User: The target is single-stranded DNA-binding protein from Pseudomonas.

Target sequence: MNYIDNLDENHATVTGVMIGESQTFEHRANLRTLQISARSYGKTFYEDKRESHRERLMIELHDNAAEKAEYYQAGDILHIRGQLQVRKWFDGHGVQQIRVVIVVDDHRKVNKLEKSPHNPAGQESAVAVNRQAG

Starting minibinder: SAEIEAVLRELDLLEAVVDDLDEGQLFRAFADVVENASPEAQRAAVRRYPRIARRLGLPEDDEARYRALLEKIERFRARQ

Predicted starting complex, target first:
Amino acid sequence: MNYIDNLDENHATVTGVMIGESQTFEHRANLRTLQISARSYGKTFYEDKRESHRERLMIELHDNAAEKAEYYQAGDILHIRGQLQVRKWFDGHGVQQIRVVIVVDDHRKVNKLEKSPHNPAGQESAVAVNRQAG
Amino acid sequence: SAEIEAVLRELDLLEAVVDDLDEGQLFRAFADVVENASPEAQRAAVRRYPRIARRLGLPEDDEARYRALLEKIERFRARQ
Repeated sequence: MNYIDNLDENHATVTGVMIGESQTFEHRANLRTLQISARSYGKTFYEDKRESHRERLMIELHDNAAEKAEYYQAGDILHIRGQLQVRKWFDGHGVQQIRVVIVVDDHRKVNKLEKSPHNPAGQESAVAVNRQAG
Repeated sequence: SAEIEAVLRELDLLEAVVDDLDEGQLFRAFADVVENASPEAQRAAVRRYPRIARRLGLPEDDEARYRALLEKIERFRARQ
């Protein structure tokens, strides 16, 4: 295929707030999932006016990405970059479930005060090292 | 200042999800944003986000709200 025909792009970049706790899976040691609440802006099926909306997005982290996400907590602001995939399965009642997920390429916690000049880590109290607590 | 703007920007994101977090999660997230910020930024945070402050049970008075925030952070860290 010619890269001129690279119209098959699949990129998702979102910043949002982590909701709930992340999940791991007993037989998938290198897999972690979490949910974020992120803004979308635009029209919807019901409204012909551009407005902000909240989207709950499922985030899937594999391998090193999963390990780096271990200490994220509900309320953390996360920057996520990856691609969309569709997961399909049958639940315990035999009903097919379909979910769009973001499979992560890169992620980070948004850190506004990693080295604050007014209260650097370790200068005032043990409180300054709380960002290491999981 | 750049510090205050960064804190307020993060708090805008947090305020958008206040109904998606329980009080403990909301407090931890709020504290993570402000605990190492300057006193000026901490005061701006509690003054400009009254919905969050109310959810956390902080007083309506600006000075009392700030002092209550600091006390609440100290208690939370003492239990860690």

Model: All structures and binding outcomes here are computational predictions, and none has been measured.

User: What do the binder edits L13I, D32Q and R77L do together?

Model: Leu13 rests on target Ile77, and Asp32 forms a salt bridge with target Lys109 while lying near the target's like-charged Asp76. Arg77 has no consistent contact. The mutant underperforms the starting design in silico and has no reliable pose. Losing the salt bridge or placing a beta-branched side chain in the first helix could be responsible.

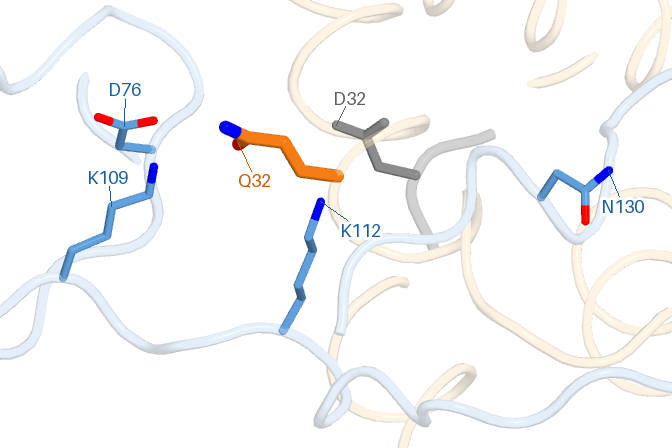
D32Q is shown with the old side chain in gray, the new one in orange, and target residues including Asp76, Lys109 and Lys112 in blue. Here and below, any dashes link polar atoms that lie close in one sampled model; the discussion ignores those that don't recur across predictions.

User: What about E3D with R28T?

Model: Glu3 grazes target Leu113, while Arg28, in the second helix, lies against target Gln73 and hydrogen-bonds to it. The pair is predicted to impair binding, and the binder's placement becomes uncertain. Threonine may be too short to replace arginine's contacts.

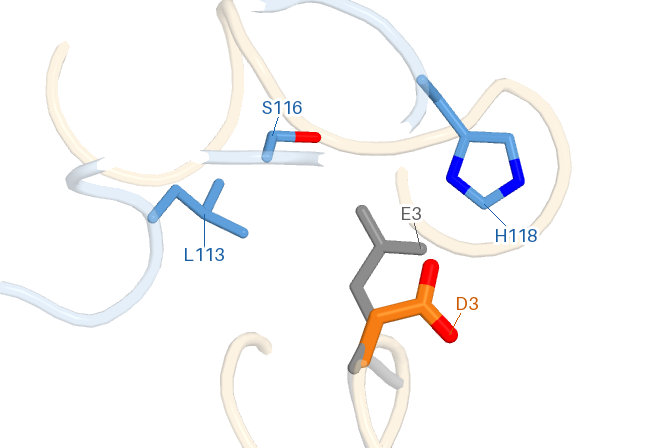
E3D is overlaid on the earlier pose near target Leu113, Ser116 and His118.

User: And R28I with I73L?

Model: Arg28 is again the partner of target Gln73, whereas Ile73, in the fifth helix, has no regular partner. This is a poorer predicted binder, without a dependable pose. Isoleucine cannot make a side-chain hydrogen bond, a plausible cost, though I73L may also contribute.

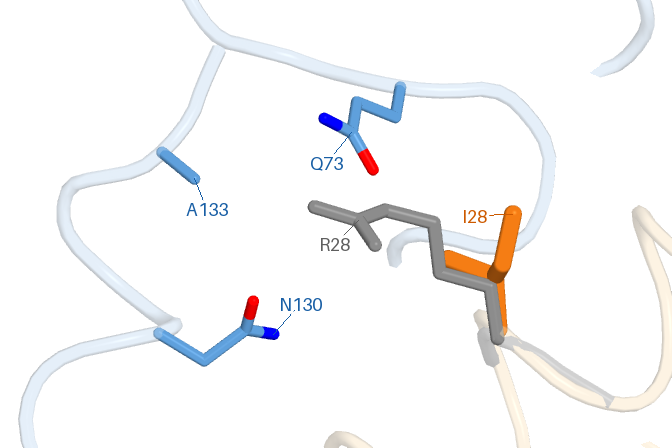
R28I is superimposed on the earlier pose beside target Gln73, Asn130 and Ala133.

User: How do D20E, A29R and R77L fare?

Model: Asp20 touches target Ile19 and pairs with target Arg56. Ala29 sits against target Gly75, and Arg77 makes no lasting contact. The mutant underperforms in silico, with no trustworthy placement. Arginine may be too bulky so near the target backbone, and glutamate's extra length could disturb the salt bridge.

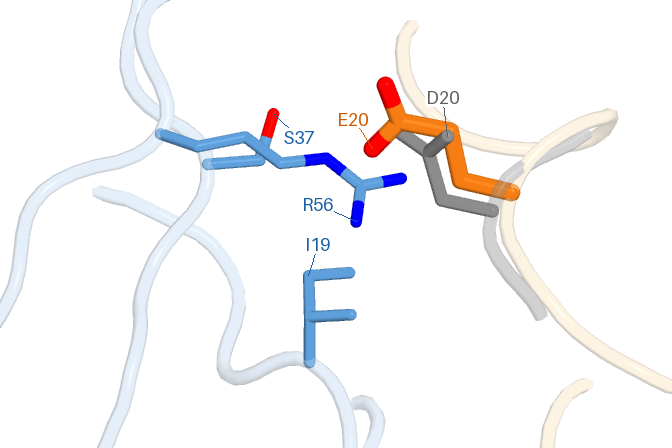
D20E is laid onto the earlier pose with target Ile19, Ser37 and Arg56.

User: What happens with L13M, D20I and R28I?

Model: Leu13 contacts target Ile77, Asp20 bridges to target Arg56, and Arg28 hydrogen-bonds to target Gln73. These edits are predicted to impair binding, and no clear pose emerges. Removing both polar interactions is a likely cause, so the mutant says little about methionine itself.

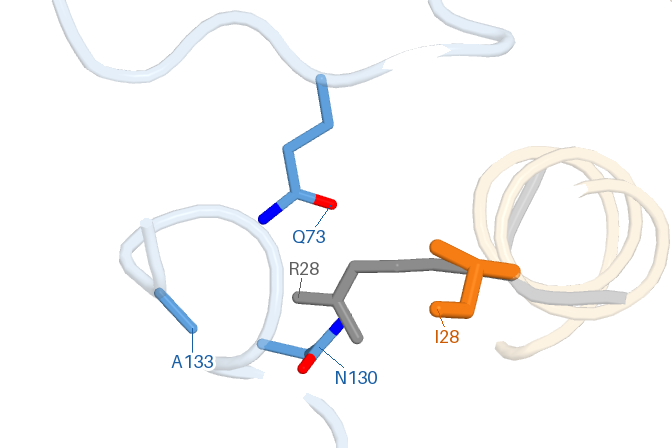
R28I appears on the earlier pose with target Gln73, Asn130 and Ala133.

User: What about D20P and R28Y?

Model: These replace the same partners of target Arg56 and Gln73. The result is a poorer predicted binder whose position is unresolved. Proline removes the negative charge and may distort the first helix, while tyrosine may not reproduce arginine's flexible reach.

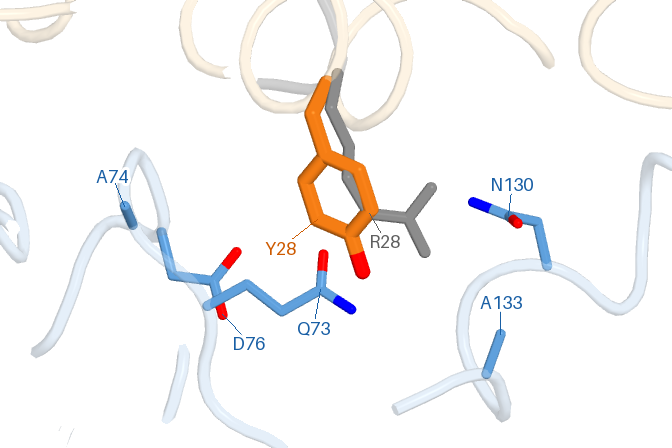
R28Y is overlaid on the earlier pose near target Gln73, Ala74 and Asp76.

User: What does A16R do alone?

Model: Ala16 lies against target Arg54. The mutant underperforms in silico and cannot be placed reliably, so the starting design remains the current lead. A long, positive side chain is probably unwelcome near target Arg54 and Arg39.

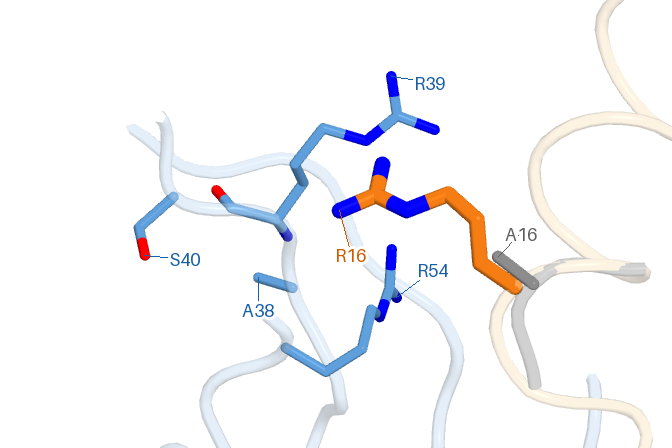
A16R is superimposed on the earlier pose beside target Arg39 and Arg54.

User: How about Q25S with V33I?

Model: Both are in the second helix, where Gln25 touches target Ala74 and Val33 only brushes target Leu113. The pair is predicted to improve binding, and this mutant becomes the current lead. The binder shifts, Ser25 stays against target Ala74, and binder Val7 now meets target Leu113. Ile33 has no steady contact. The gain may come from the new seating, and neither edit can be credited alone.

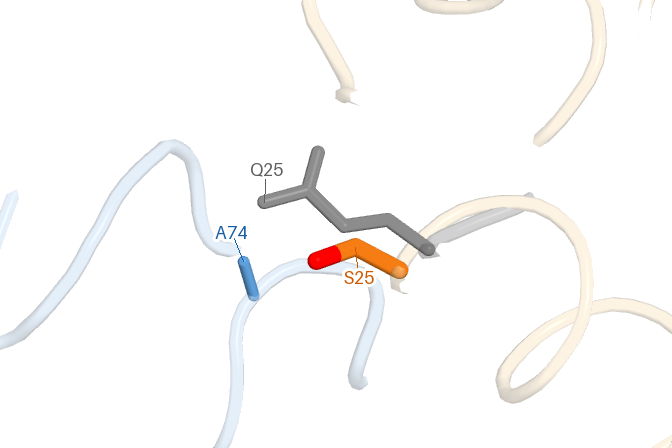
Q25S is shown beside target Ala74.

User: What do L13V, V18L and L21F do?

Model: Leu13 rests on target Ile77, Val18 has no regular target contact, and Leu21, in a loop, covers target Ala74 and Gly75. This is a far poorer predicted binder than the current lead, with no credible pose. Valine may offer too little reach at position 13, and phenylalanine too much bulk at 21.

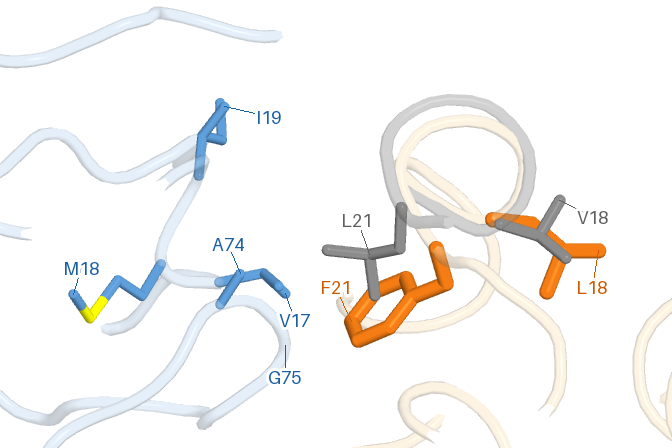
L21F and V18L are shown with target Val17, Met18, Ile19, Ala74 and Gly75.

User: And A29G by itself?

Model: Ala29 sits against target Gly75. The edit is predicted to impair binding and is not kept. In the shifted pose, Gly29 scarcely reaches that residue, although binder Arg28 gains a hydrogen bond to the backbone of target Gln73. In this background, that bond apparently does not make up for the lost methyl group.

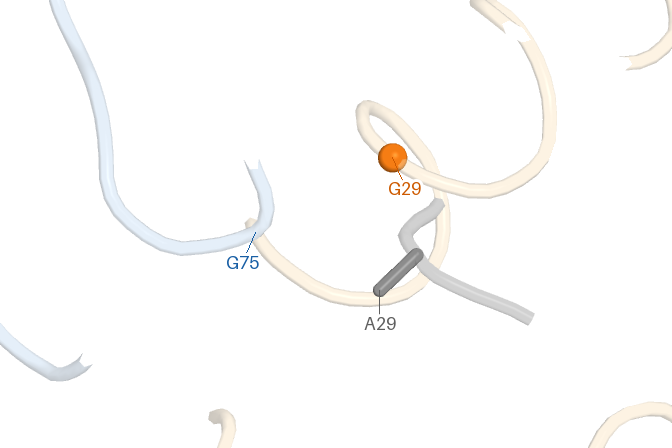
A29G is shown next to target Gly75.

User: What comes of E10R, L13M and D62S?

Model: Glu10 and Leu13, about a turn apart on the first helix, both touch target Ile77. Asp62 has no consistent contact. The mutant outperforms the current lead in silico by a wide margin, and all three edits are carried forward.

The binder moves, and Arg10 lies along target Ile77, Asn111 and Leu113 while hydrogen-bonding to the backbone of target Val110 and Asn111. Met13 spreads across target Thr15, Gly16, Val17 and Ile77. Binder Ile33 now meets target Asn111, while Ser62 gains no partner. Arginine probably suits this spot because its long stem can pack while its tip donates hydrogen bonds to backbone carbonyls. Flexible methionine may fit the shallow strand surface around glycine. Their separate contributions are unknown.

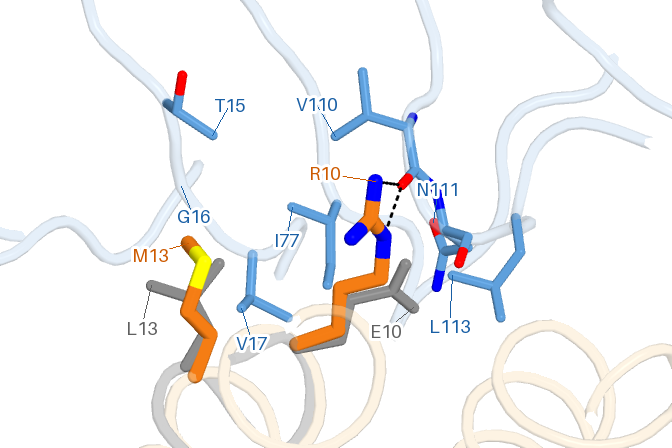
E10R and L13M are shown with target Thr15, Gly16, Val17, Ile77, Val110, Asn111 and Leu113.

User: What about A6L, D32S and A78F?

Model: Ala6 grazes target Leu113, and Ala78 has no regular contact. Asp32 pairs with target Lys109, touches target Lys112 and lies near target Asp76. The combination is predicted to impair binding greatly. None of the new side chains engages the target steadily. As the pose changes, Arg10 loses its hydrogen bond to target Val110, and Ile33 leaves target Asn111. Losing the salt bridge may unseat the binder, even though binder Arg28 moves away from the target's like-charged Lys109.

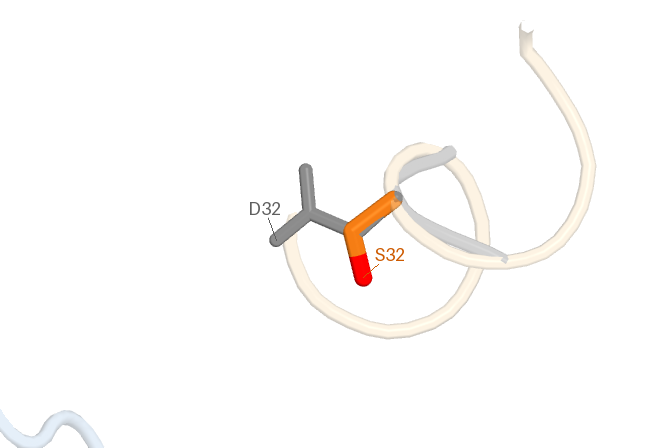
D32S is shown with the old binder laid onto the new pose and no target residue close enough to draw.

User: What does A29G do in the current lead?

Model: Ala29 still rests on target Gly75. This time the mutant outperforms in silico and becomes the current lead. The binder shifts, and the backbone of Gly29 hydrogen-bonds to target Asn111. With Arg10 and Ile33 already engaging that target residue, removing the methyl group may allow a closer approach. The same edit can thus have opposite effects in different backgrounds.

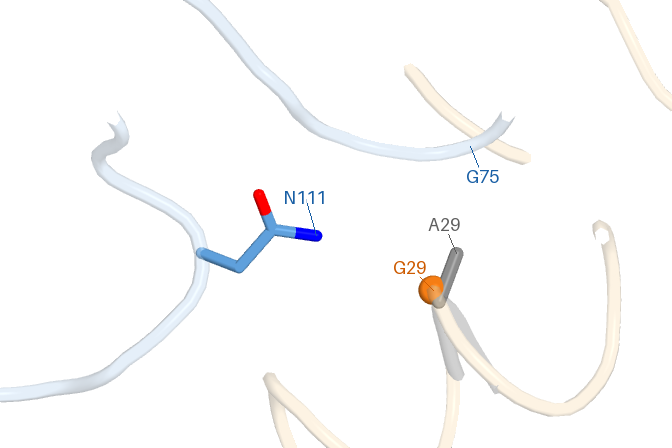
A29G is shown near target Gly75 and Asn111, with the old binder laid onto the new pose.

User: How do R10M, R28E and D32E fare?

Model: Arg10 bonds to the backbone of target Val110 and Asn111, Arg28 touches target Gln73, and Asp32 pairs with target Lys109 and contacts target Asn111. This is a much poorer predicted binder. Met10 still touches target Ile77 and Asn111 but lacks the hydrogen bonds. Glu28 hardly reaches target Gln73, and Glu32 lies against target Asn111 and Lys112 without the salt bridge. The shift also takes Val7 off target Leu113, though Ile33 gains a backbone-to-backbone hydrogen bond with target Asn111. The lost polar contacts probably outweigh that gain.

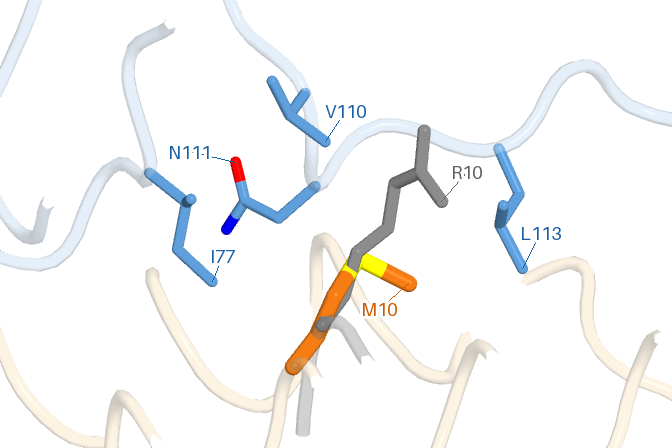
R10M is shown with target Ile77, Val110, Asn111 and Leu113.

User: What does A16E do alone?

Model: Ala16 lies against target Arg54. Predicted binding is essentially unchanged, so the current lead stays. In an adjusted pose, Glu16 forms a salt bridge with target Arg39, and its backbone hydrogen-bonds to target Arg54. Binder Asp20 also pairs with target Arg54, and Asp32 settles against target Lys109. The added contacts do not explain the flat result, though exposed salt bridges often barely repay the cost of shedding water.

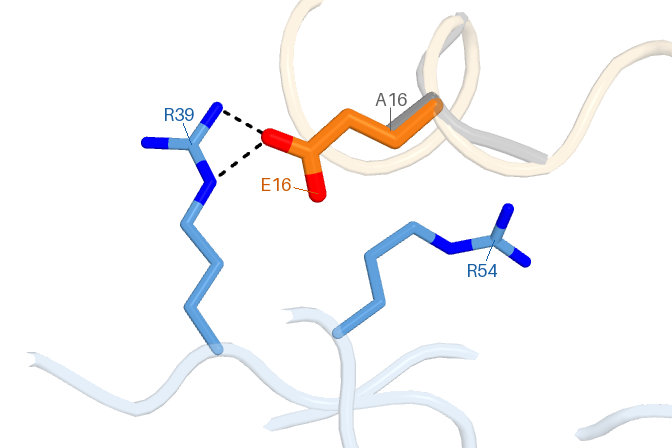
A16E is shown beside target Arg39 and Arg54, with the old binder laid onto the new pose.

User: And M13R with N36S?

Model: Met13 covers target Thr15, Gly16, Val17 and Ile77, while Asn36, in a loop, brushes target Lys112. The mutant underperforms severely in silico and has no reliable pose. Placing a charge on that largely nonpolar patch is the likelier cause, although the edits are not separated.

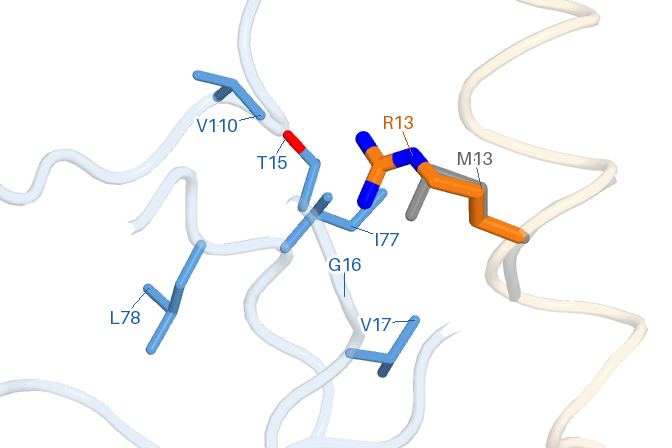
M13R is overlaid on the earlier pose near target Thr15, Gly16, Val17 and Ile77.

User: What about I33R with N36S?

Model: Ile33 rests on target Asn111, and Asn36 skims target Lys112. The pair is predicted to impair binding sharply. Arg33 reaches target Ile77 and hydrogen-bonds to the backbone of target Gly75, while Ser36 only grazes target Leu113, Glu114 and Lys115. In the shifted pose, Arg10 loses its bond to target Val110 and its packing against target Asn111, and Gly29 loses its hydrogen bond. Accommodating arginine may displace more useful contacts, but N36S could share the blame.

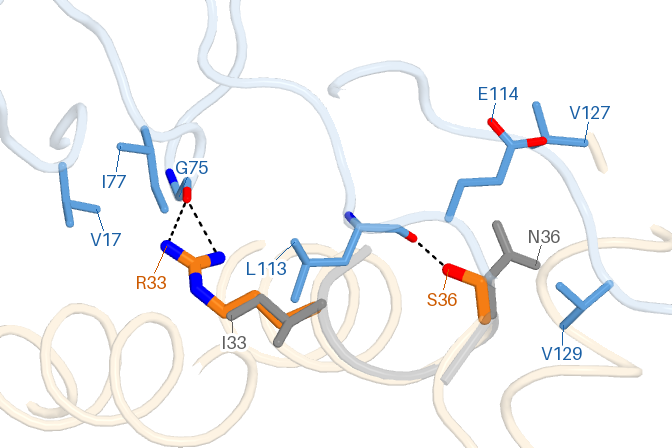
I33R and N36S are shown near target Gly75, Ile77, Leu113 and Glu114, with the old binder laid onto the new pose.

User: Which design is best overall?

Model: The current lead, carrying E10R, L13M, Q25S, A29G, V33I and D62S, is a far better predicted binder than the start, and its interface is modelled with confidence.

Final sequence: SAEIEAVLRRLDMLEAVVDDLDEGSLFRGFADIVENASPEAQRAAVRRYPRIARRLGLPEDSEARYRALLEKIERFRARQ

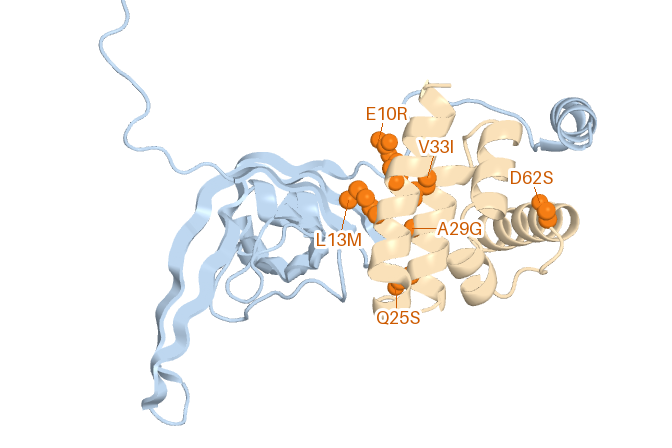
The whole final complex shows the target in pale blue, the binder in pale orange, and side chains that differ from the start as orange spheres.

User: What does this target want from a binder?

Model: The predictions favor nonpolar packing over target Val17, Ile19 and Ile77, bordered by polar contacts. On the binder's first helix, that means arginine at 10 to reach the backbone of target Val110 and Asn111, a flexible hydrophobic residue such as methionine at 13, valines at 7 and 17, and aspartate at 20 facing target Arg56. Position 16 accepts alanine or glutamate.

Further along, they favor binder Leu21 and a small Ser25 against target Ala74, Arg28 against target Gln73, Asp32 paired with target Lys109, and Ile33 against target Asn111. Glycine at 29 is favored only in the background containing Arg10, Met13 and Ser62.

The predictions disfavor arginine at 16. They also disfavor mutants that put arginine at 13, 29 or 33, enlarge Leu21, or replace Arg10, Asp20, Arg28 or Asp32, though these lessons come from combined edits and are less certain for any single position.